# Nanobody mutations against a Sphingomonas STAS/SEC14 domain-containing protein

Target, the STAS/SEC14 domain-containing protein (possibly one domain of it): MYRVRFRKDLNLLDIEWLAMFEPDRVGDYARKLRDEFDAEGFVPGYLLRMDMRRSGVQAQEAVRAFRRHFAGFPQASRIAVVTESAIARMQVRREMTQPYLRIFERAEGALTWLLRR

Starting nanobody, numbered sequentially rather than by an antibody scheme: QVQLVETGGGLVQPGGSLRLSCTASGYTFGNDMMNWVRQAPGKGLEWLSGINGAGGNTYYVDSVKGRFTISRDNAKNTLYLQMNSLQPDDTAVYFCARSEMRRGRYVKEYWGQGTQVTVSS

Predicted structure:
């Protein structure tokens, strides 16, 4: 369903969503991610890449679950979302209003942007 | 090559209703998420509504919730949008879009050519 890498050398949380989430699995995902985030010594101000090329859009019930379970999650300093889907882009823009979020079609361009000073 | 065709657009008075249809050809409805998207003159695309492959879950943006109803008939390979209480701000080209999913994984996206809806007194 997802793949997560914590790149301490880059201060990067690197996430790939491999499929749509079932709404009742979002809480488990959030708990596991937070436990690993803390265990890896990450703090607010990290870089986040979210690769959505395989997941596309999420169901509304899943979106509500994401909002609930991630409300207190430590803030990233930059968020790069990767998707080629116009529909997923519209969902991201509606649901994620952070001014430090950008959307890219390719993972390489997203990483380059994230690593800029 | 277009595989989705929208019909049912036209001119309607404020407060009126229209029912849009989108018929898929060369493709059998499955677990794909189907969507309605519109583009008003001089504006970007706006996602309005979606429905999953089983038809049990429907999704709406707040601006159309309560006025628009999405539904699908998998036996007819047809997606519908019932639009009630139409206002001039609803004037747009309306597109049907298919998000091809395989075991919950996004594969690619298909779009129709669109149908014009004009709300004018």
């Amino acid at each position: 369903m997802y793949r997560v890498r914590f790149r301490k050398d880059l201060n990067l949380l690197d996430i790939e969503w491999l499929a749509m989430f079932e709404p009742d699995r979002v809480g488990d995902y959030a708990r596991k991610l937070r436990d690993e985030f803390d265990a890896e010594g990450f703090v607010p101000g990290y870089l986040l890449r979210m690769d959505m090329r395989r997941s596309g859009v999420q169901a509304q019930e899943a979106v509500r679950a994401f909002r609930r379970h991630f409300a207190g999650f430590p803030q990233a300093s930059r968020i790069a979302v990767v998707t080629e889907s116009a529909i997923a882009r519209m969902q991201v823009r509606r649901e994620m209003t952070q001014p430090y979020l950008r959307i890219f079609e390719r993972a390489e361009g997203a990483l380059t942007w994230l690593l800029r000073r | 090559q277009v595989q989705l065709v929208e019909t049912g657009g036209g001119l309607v008075q404020p407060g009126g209703s229209l029912r849009l249809s989108c018929t898929a050809s060369g493709y059998t409805f499955g677990n794909d998420m189907m969507n309605w998207v519109r583009q008003a003159p001089g504006k970007g695309l706006e996602w309005l509504s979606g429905i999953n492959g089983a038809g049990g879950n429907t999704y709406y943006v707040d601006s159309v919730k309560g006025r628009f109803t999405i539904s699908r008939d998998n036996a007819k390979n047809t997606l519908y949008l019932q639009m009630n209480s139409l206002q001039p701000d609803d004037t747009a080209v309306y597109f049907c879009a298919r998000s091809e999913m395989r075991r919950g994984r996004y594969v690619k996206e298909y779009w129709g050519q669109g149908t014009q809806v004009t709300v004018s007194s």

All structures and binding outcomes here are computer predictions, with designs compared by how a model scores their interface and nothing measured.

## R103K

Binder R103, in CDR3, makes no lasting contact with the target. What happens when it becomes lysine?

Predicted binding is essentially unchanged, and the starting design remains the running best. K103 finds no steady partner either, so exchanging one positive side chain for another probably alters little at the interface.

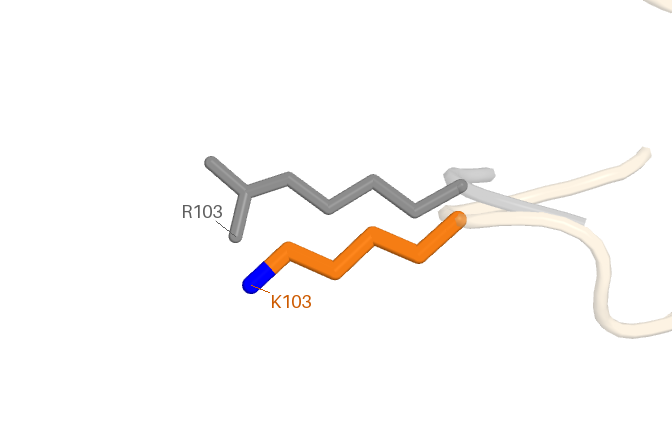
R103K, with the old side chain in gray overlaid on the new pose in orange; target residues, otherwise blue, are too distant to appear. Throughout, dashed lines are the polar contacts of just the one model drawn; the text goes by what most predictions agree on, which may be fewer bonds.

## M101F and E109M

In CDR3, M101 grazes target S55, while E109 hydrogen-bonds to target S85 and the A86 backbone and rests against I87. How does the nanobody fare with both replaced?

This mutant is a poorer predicted binder and is dropped. It cannot be placed reliably on the target. Methionine cannot reproduce the carboxylate's hydrogen bonds, a plausible cause, although the two mutations are tested together.

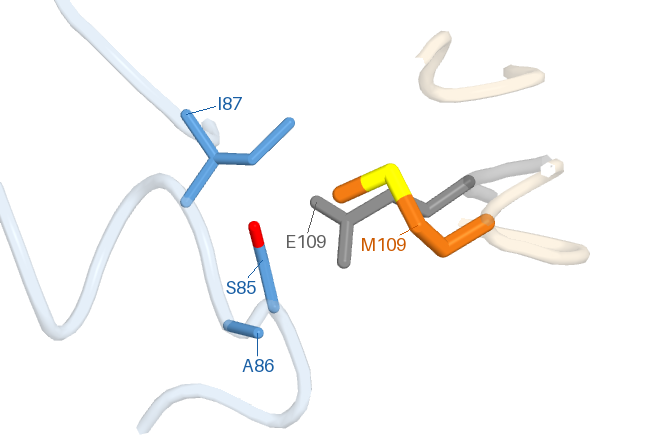
E109M overlaid on the earlier pose, beside target S85, A86 and I87.

## R105L

R105 in CDR3 only brushes target L18 and R54. What does leucine do there?

Predicted binding is reduced, so the starting design stays. No dependable pose emerges, and arginine's faint contacts do not explain the loss. Perhaps the site suits a polar side chain.

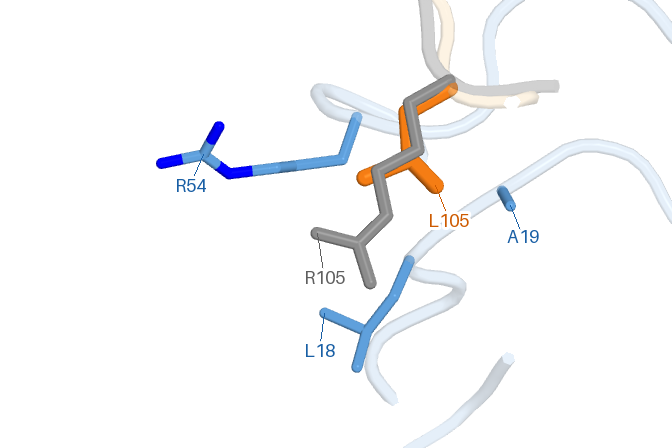
R105L overlaid on the earlier pose, near target L18, A19 and R54.

## Y59H and R105Q

Y59 in CDR2 lies against target A59 and Q60, and binder R105 skims target L18 and R54. What follows from histidine and glutamine in their places?

The mutant is superior by the score and becomes the running best. H59 keeps the Q60 contact, while Q105 hydrogen-bonds to the L18 backbone and packs against R54. A neutral amide may sit more comfortably beside positive R54 than arginine does, but neither mutation can be credited alone.

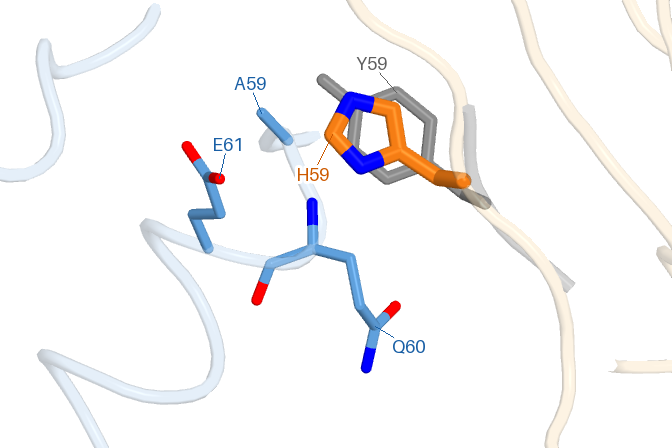
Y59H with target A59, Q60 and E61.

## M101F

In the running best, binder M101 rests on target M20. Does an aromatic ring make a difference?

Predicted binding stays about level, and the mutation is not kept. F101 also rests on M20, apparently trading one hydrophobic contact for an equivalent one.

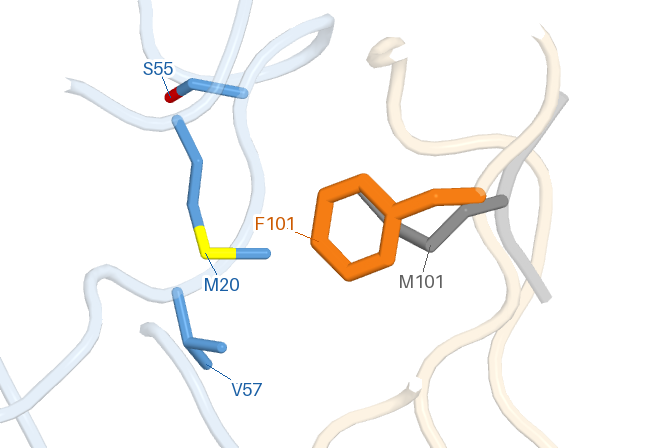
M101F with target M20, S55 and V57.

## Y106P

Y106 in CDR3 forms a backbone-to-backbone hydrogen bond with target R54 and lies against G56 and S85. What is the effect of proline?

Predicted binding is greatly reduced, and tyrosine stays. The mutant has no reliable pose. Proline lacks both the aromatic ring and a backbone NH, and it constrains the loop, any of which could disturb the fit.

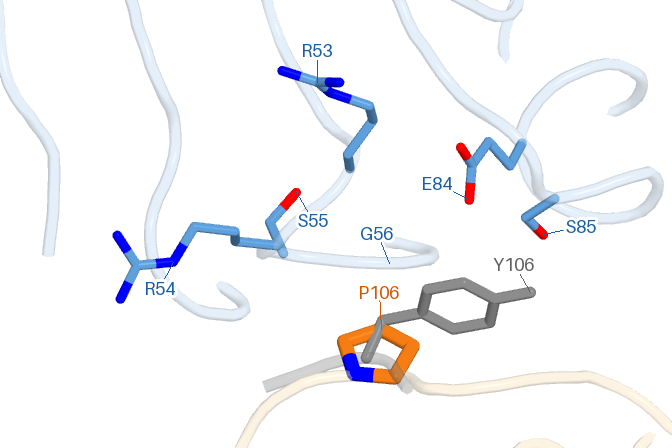
Y106P with target R53 to G56, E84 and S85.

## Y106E

Binder Y106 still pairs with the target R54 backbone and covers G56 and S85. How does glutamate compare?

It is inferior by the score and is set aside. E106 forms a salt bridge with target R53 but sits near negative E84. Binder V107 gains a backbone bond with R53, while Q105 loses its bond to target L18. The new contacts seem not to repay the lost ones and the charge repulsion.

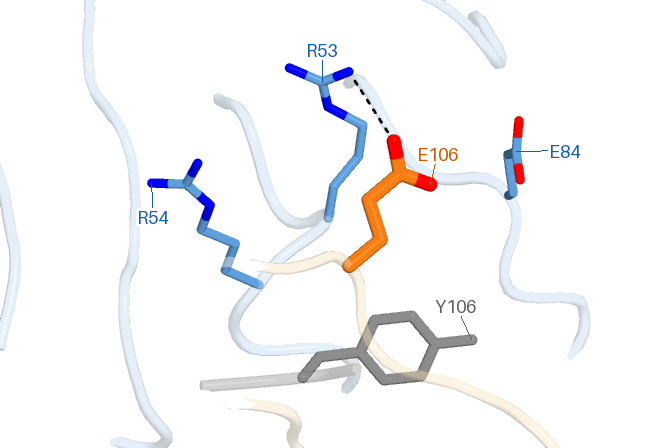
Y106E near target R53, R54 and E84, with the old binder overlaid on the new pose.

## R103G and G104M

Binder R103 has no steady partner, and G104 lightly touches target L18, A19, M20 and R54. What comes of changing these CDR3 neighbors together?

Predicted binding is improved, and both mutations join the running best. G103 still has no stable contact, but M104 packs against M20 and forms a backbone-to-backbone hydrogen bond with it. Methionine may supply a hydrophobic partner while glycine lets the loop turn, though this mutant does not separate their effects.

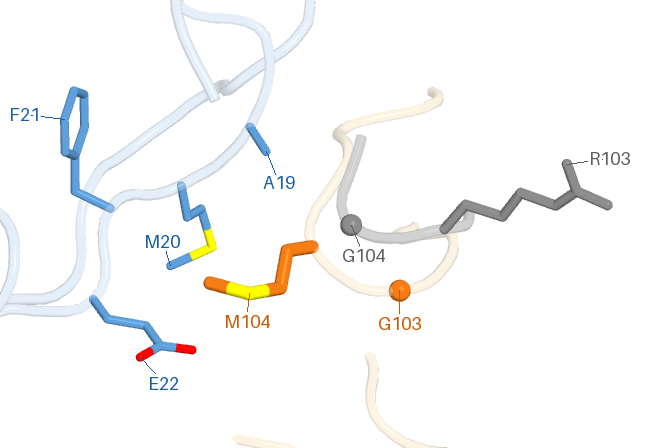
G104M and R103G with target A19, M20, F21 and E22.

## E109D

Binder E109 lies against target S85, A86 and I87, hydrogen-bonding to S85 and to the backbone of the other two. What if the side chain is one carbon shorter?

The result is a better predicted binder and the new running best. D109 keeps those hydrogen bonds. Elsewhere, binder N57 gains a hydrogen bond to target E61, and binder N35 leaves target I87. A86 and I87 begin a helix, where free backbone NH groups welcome a carboxylate, and aspartate may hold one there with less flexibility.

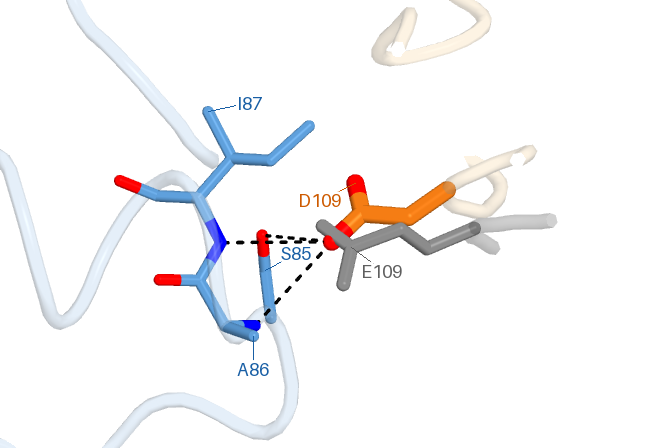
E109D with target S85, A86 and I87.

## S99I and M104G

S99 in CDR3 grazes target V57, S85 and I87, while binder M104 both packs against and bonds to target M20. How does adding bulk at one site and removing it at the other turn out?

Predicted binding is reduced, so neither mutation is kept. I99 packs against V57 and I87. G104 retains the backbone bond but gives up the packing on M20, and binder Y106 loses contact with target S55. This suggests that the methionine side chain matters, although I99 may share the blame.

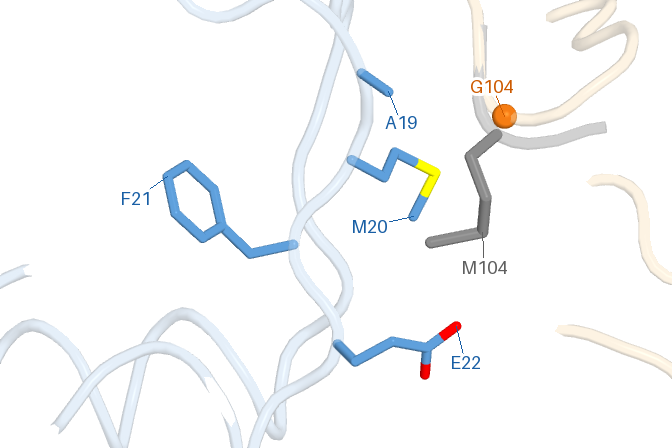
M104G with target A19, M20, F21 and E22.

## Q105S and D109G

Binder Q105 bonds to the target L18 backbone and touches A19, and D109 bonds to target S85, A86 and I87. What happens when both residues shrink?

The mutant is far inferior by the score, and the running best stands. With no trustworthy pose, the cause is uncertain. Losing the carboxylate is a likely contributor, and serine may also be too short to reach L18.

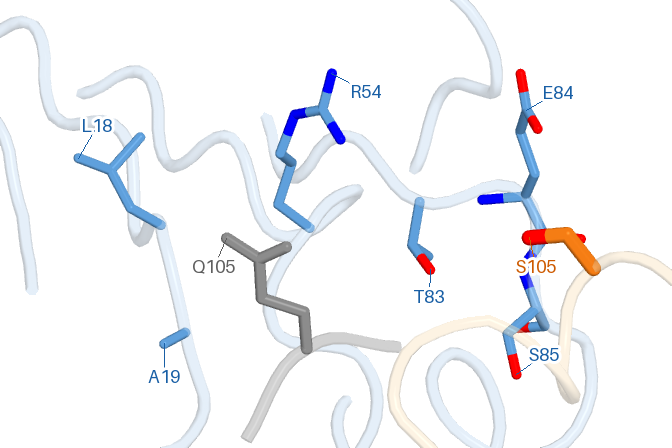
Q105S overlaid on the earlier pose, near target L18, A19, R54 and T83 to S85.

## Y106V

Binder Y106 now lies across target S55, G56 and S85, with its backbone bonded to R54. How does valine perform here?

It gives a much poorer predicted binder, which is discarded. The complex is not confidently modelled. Valine is hydrophobic, but its short, branched side chain probably cannot cover the surface that a flat ring does.

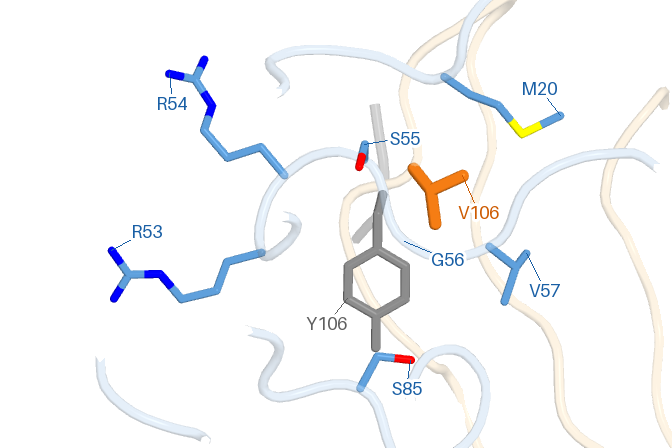
Y106V with target M20, R53 to V57 and S85.

## D109N

Binder D109 hydrogen-bonds to target S85 and the backbone of A86 and I87. What does its neutral counterpart, asparagine, do?

Predicted binding is sharply reduced, and aspartate stays. No reliable pose is found. Because the two residues are almost the same size, the result points to the charged group, with its two acceptor oxygens, as what the start of this helix prefers.

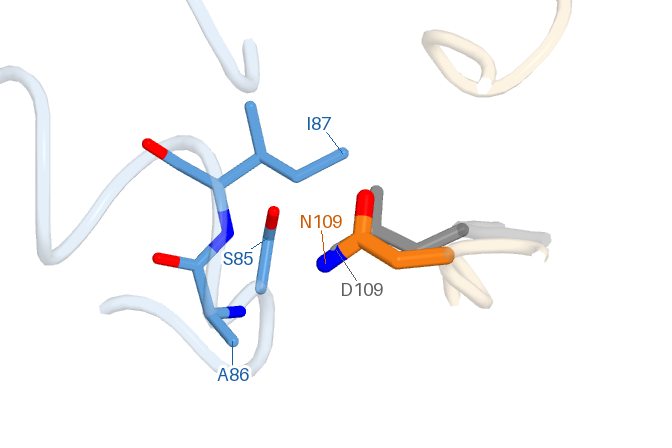
D109N overlaid on the earlier pose, beside target S85, A86 and I87.

## Y106R

Binder Y106 contacts target R54, S55, G56 and S85. What is the result of putting arginine in its place?

By the score, this mutant is far inferior and is not kept. Its placement is uncertain, but a positive charge near target R53 and R54 could add repulsion to the loss of the ring.

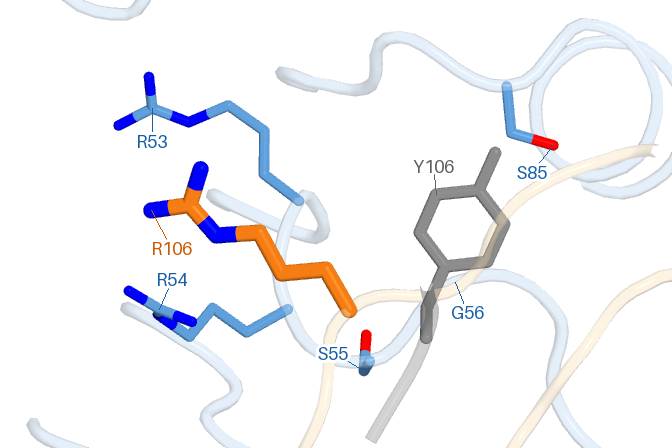
Y106R overlaid on the earlier pose, with target R53 to G56 and S85.

## Q105D

Binder Q105 hydrogen-bonds to the target L18 backbone and rests on A19. How does a negative charge fare at this position?

Predicted binding is greatly reduced, so glutamine remains. D105 forms a salt bridge with target R54, and binder N35 and L45 gain contacts with target I87 and M90. However, target M20 loses its packing with M101 and its backbone bond with M104, and the bond from binder N57 to target E61 disappears. The salt bridge may draw CDR3 away from a more favorable arrangement.

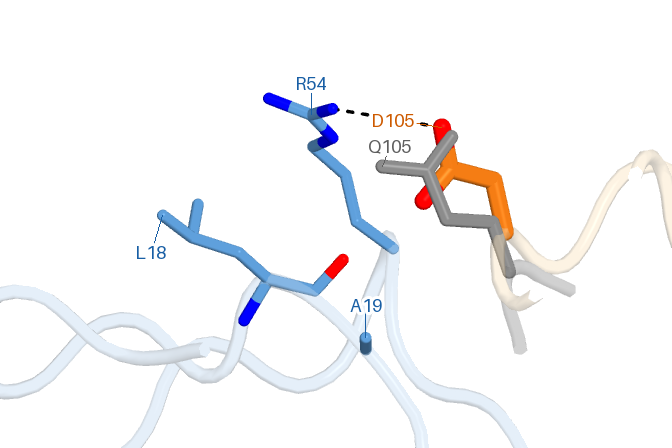
Q105D with target L18, A19 and R54.

## Y106S and D109T

Binder Y106 covers target S55, G56 and S85, and D109 bonds to target S85, A86 and I87. What if both become small hydroxyl-bearing residues?

The mutant is a much poorer predicted binder and is dropped. It yields no dependable pose. Both the ring and the carboxylate are gone, and the earlier single mutants suggest that either loss could be enough.

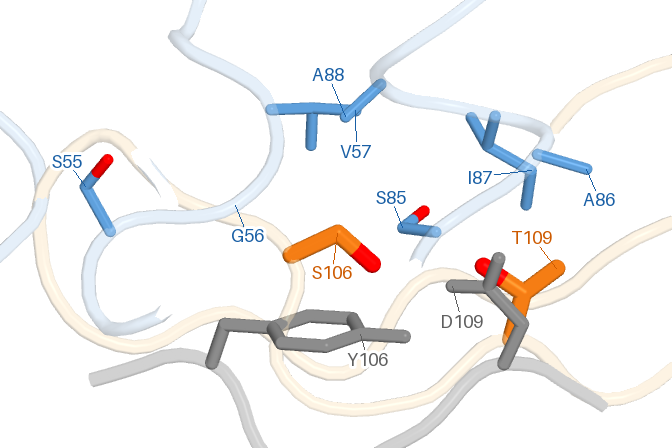
Y106S and D109T overlaid on the earlier pose, with target S55 to V57 and S85 to A88.

## S99I and Y106P

Binder S99 skims target V57, S85 and I87, while Y106 bonds to target R54 and lies over the adjoining loop. How do isoleucine and proline behave together?

Predicted binding is strongly reduced, leaving the running best as it is. The mutant cannot be placed with confidence. Y106P alone is very costly in an earlier design, so this says little about I99.

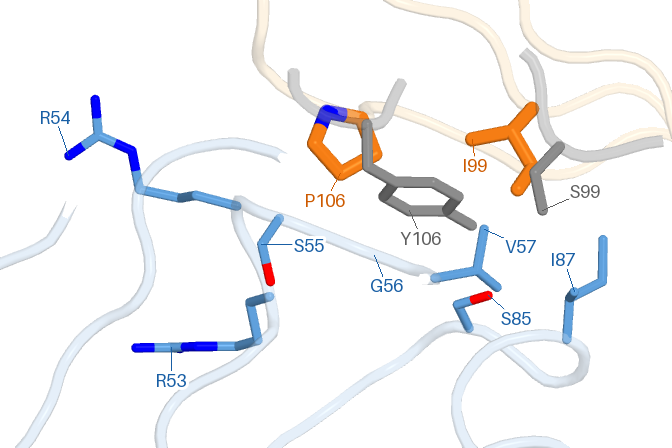
Y106P and S99I with target R53 to V57, S85 and I87.

## M101F alongside G103, M104 and D109

Binder M101 still rests on target M20, now in a loop carrying G103, M104 and D109. What does phenylalanine do in this setting?

Predicted binding is improved, making this the running best. F101 packs against both M20 and V57 of the target, although binder Q105 loses its contacts with target L18 and A19. Since the same mutation is neutral earlier, the intervening changes probably position the ring to bridge the two hydrophobic residues.

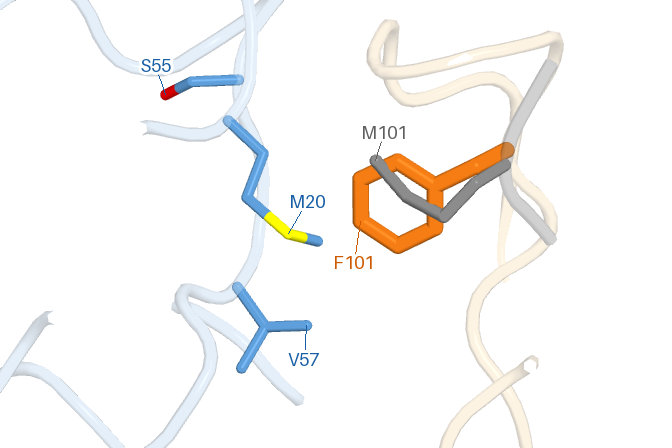
M101F with target M20, S55 and V57.

## Y106T

Binder Y106 retains its backbone bond with target R54 and its packing on S55, G56 and S85. What does threonine make of this site?

The mutant is far inferior by the score and is rejected. The pose shifts, with T106 against target R53 and binder V107 bonded to the R53 backbone. F101 loses target M20 and V57, and M104 trades its bond with M20 for one with R54. Tyrosine thus appears to keep the surrounding loop in register.

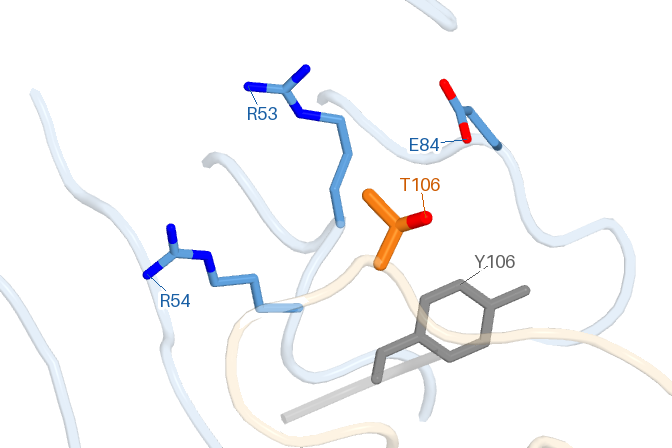
Y106T near target R53, R54 and E84, with the old binder overlaid on the new pose.

## Y59H, M101F, R103G, G104M, R105Q and E109D

The best design overall carries these six mutations. It is a far better predicted binder than the starting nanobody, and its interface is confidently modelled.

Final sequence: QVQLVETGGGLVQPGGSLRLSCTASGYTFGNDMMNWVRQAPGKGLEWLSGINGAGGNTHYVDSVKGRFTISRDNAKNTLYLQMNSLQPDDTAVYFCARSEFRGMQYVKDYWGQGTQVTVSS

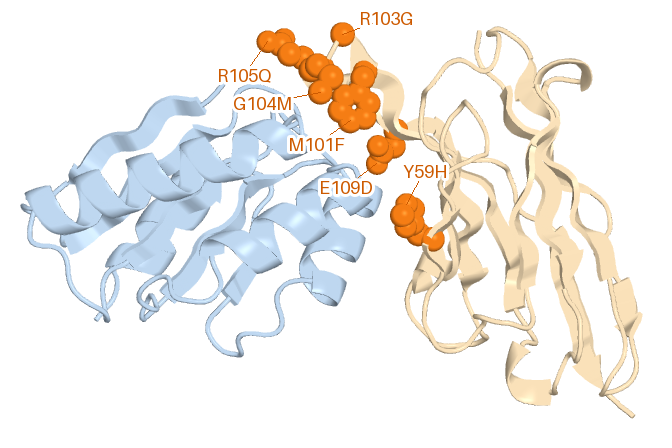
The final complex, with the target pale blue, the binder pale orange and the mutated side chains as orange spheres.

## What the predictions favor

The predictions favor two CDR3 anchors. One is tyrosine at 106, lying over target S55, G56 and S85 with its backbone paired to R54. The other is a carboxylate at 109, preferably aspartate, hydrogen-bonded to target S85 and the start of the following helix.

Around target M20, they favor hydrophobic side chains: methionine at binder 104, introduced with glycine at 103, and phenylalanine at 101, which also reaches target V57 in the final loop. Neutral, polar glutamine suits 105, although it arrives with H59 and its own contacts do not persist. Outside CDR3, binder N57 and H59 meet target E61 and Q60, while framework V37, W47 and W111 offer hydrophobic surface to target I87, M90 and R94.

The predictions disfavor every tested replacement of Y106, loss of the charge at 109, and leucine or aspartate at 105. They also argue against new salt bridges to target R53 or R54 that come at the expense of the loop's existing hydrogen bonds and packing.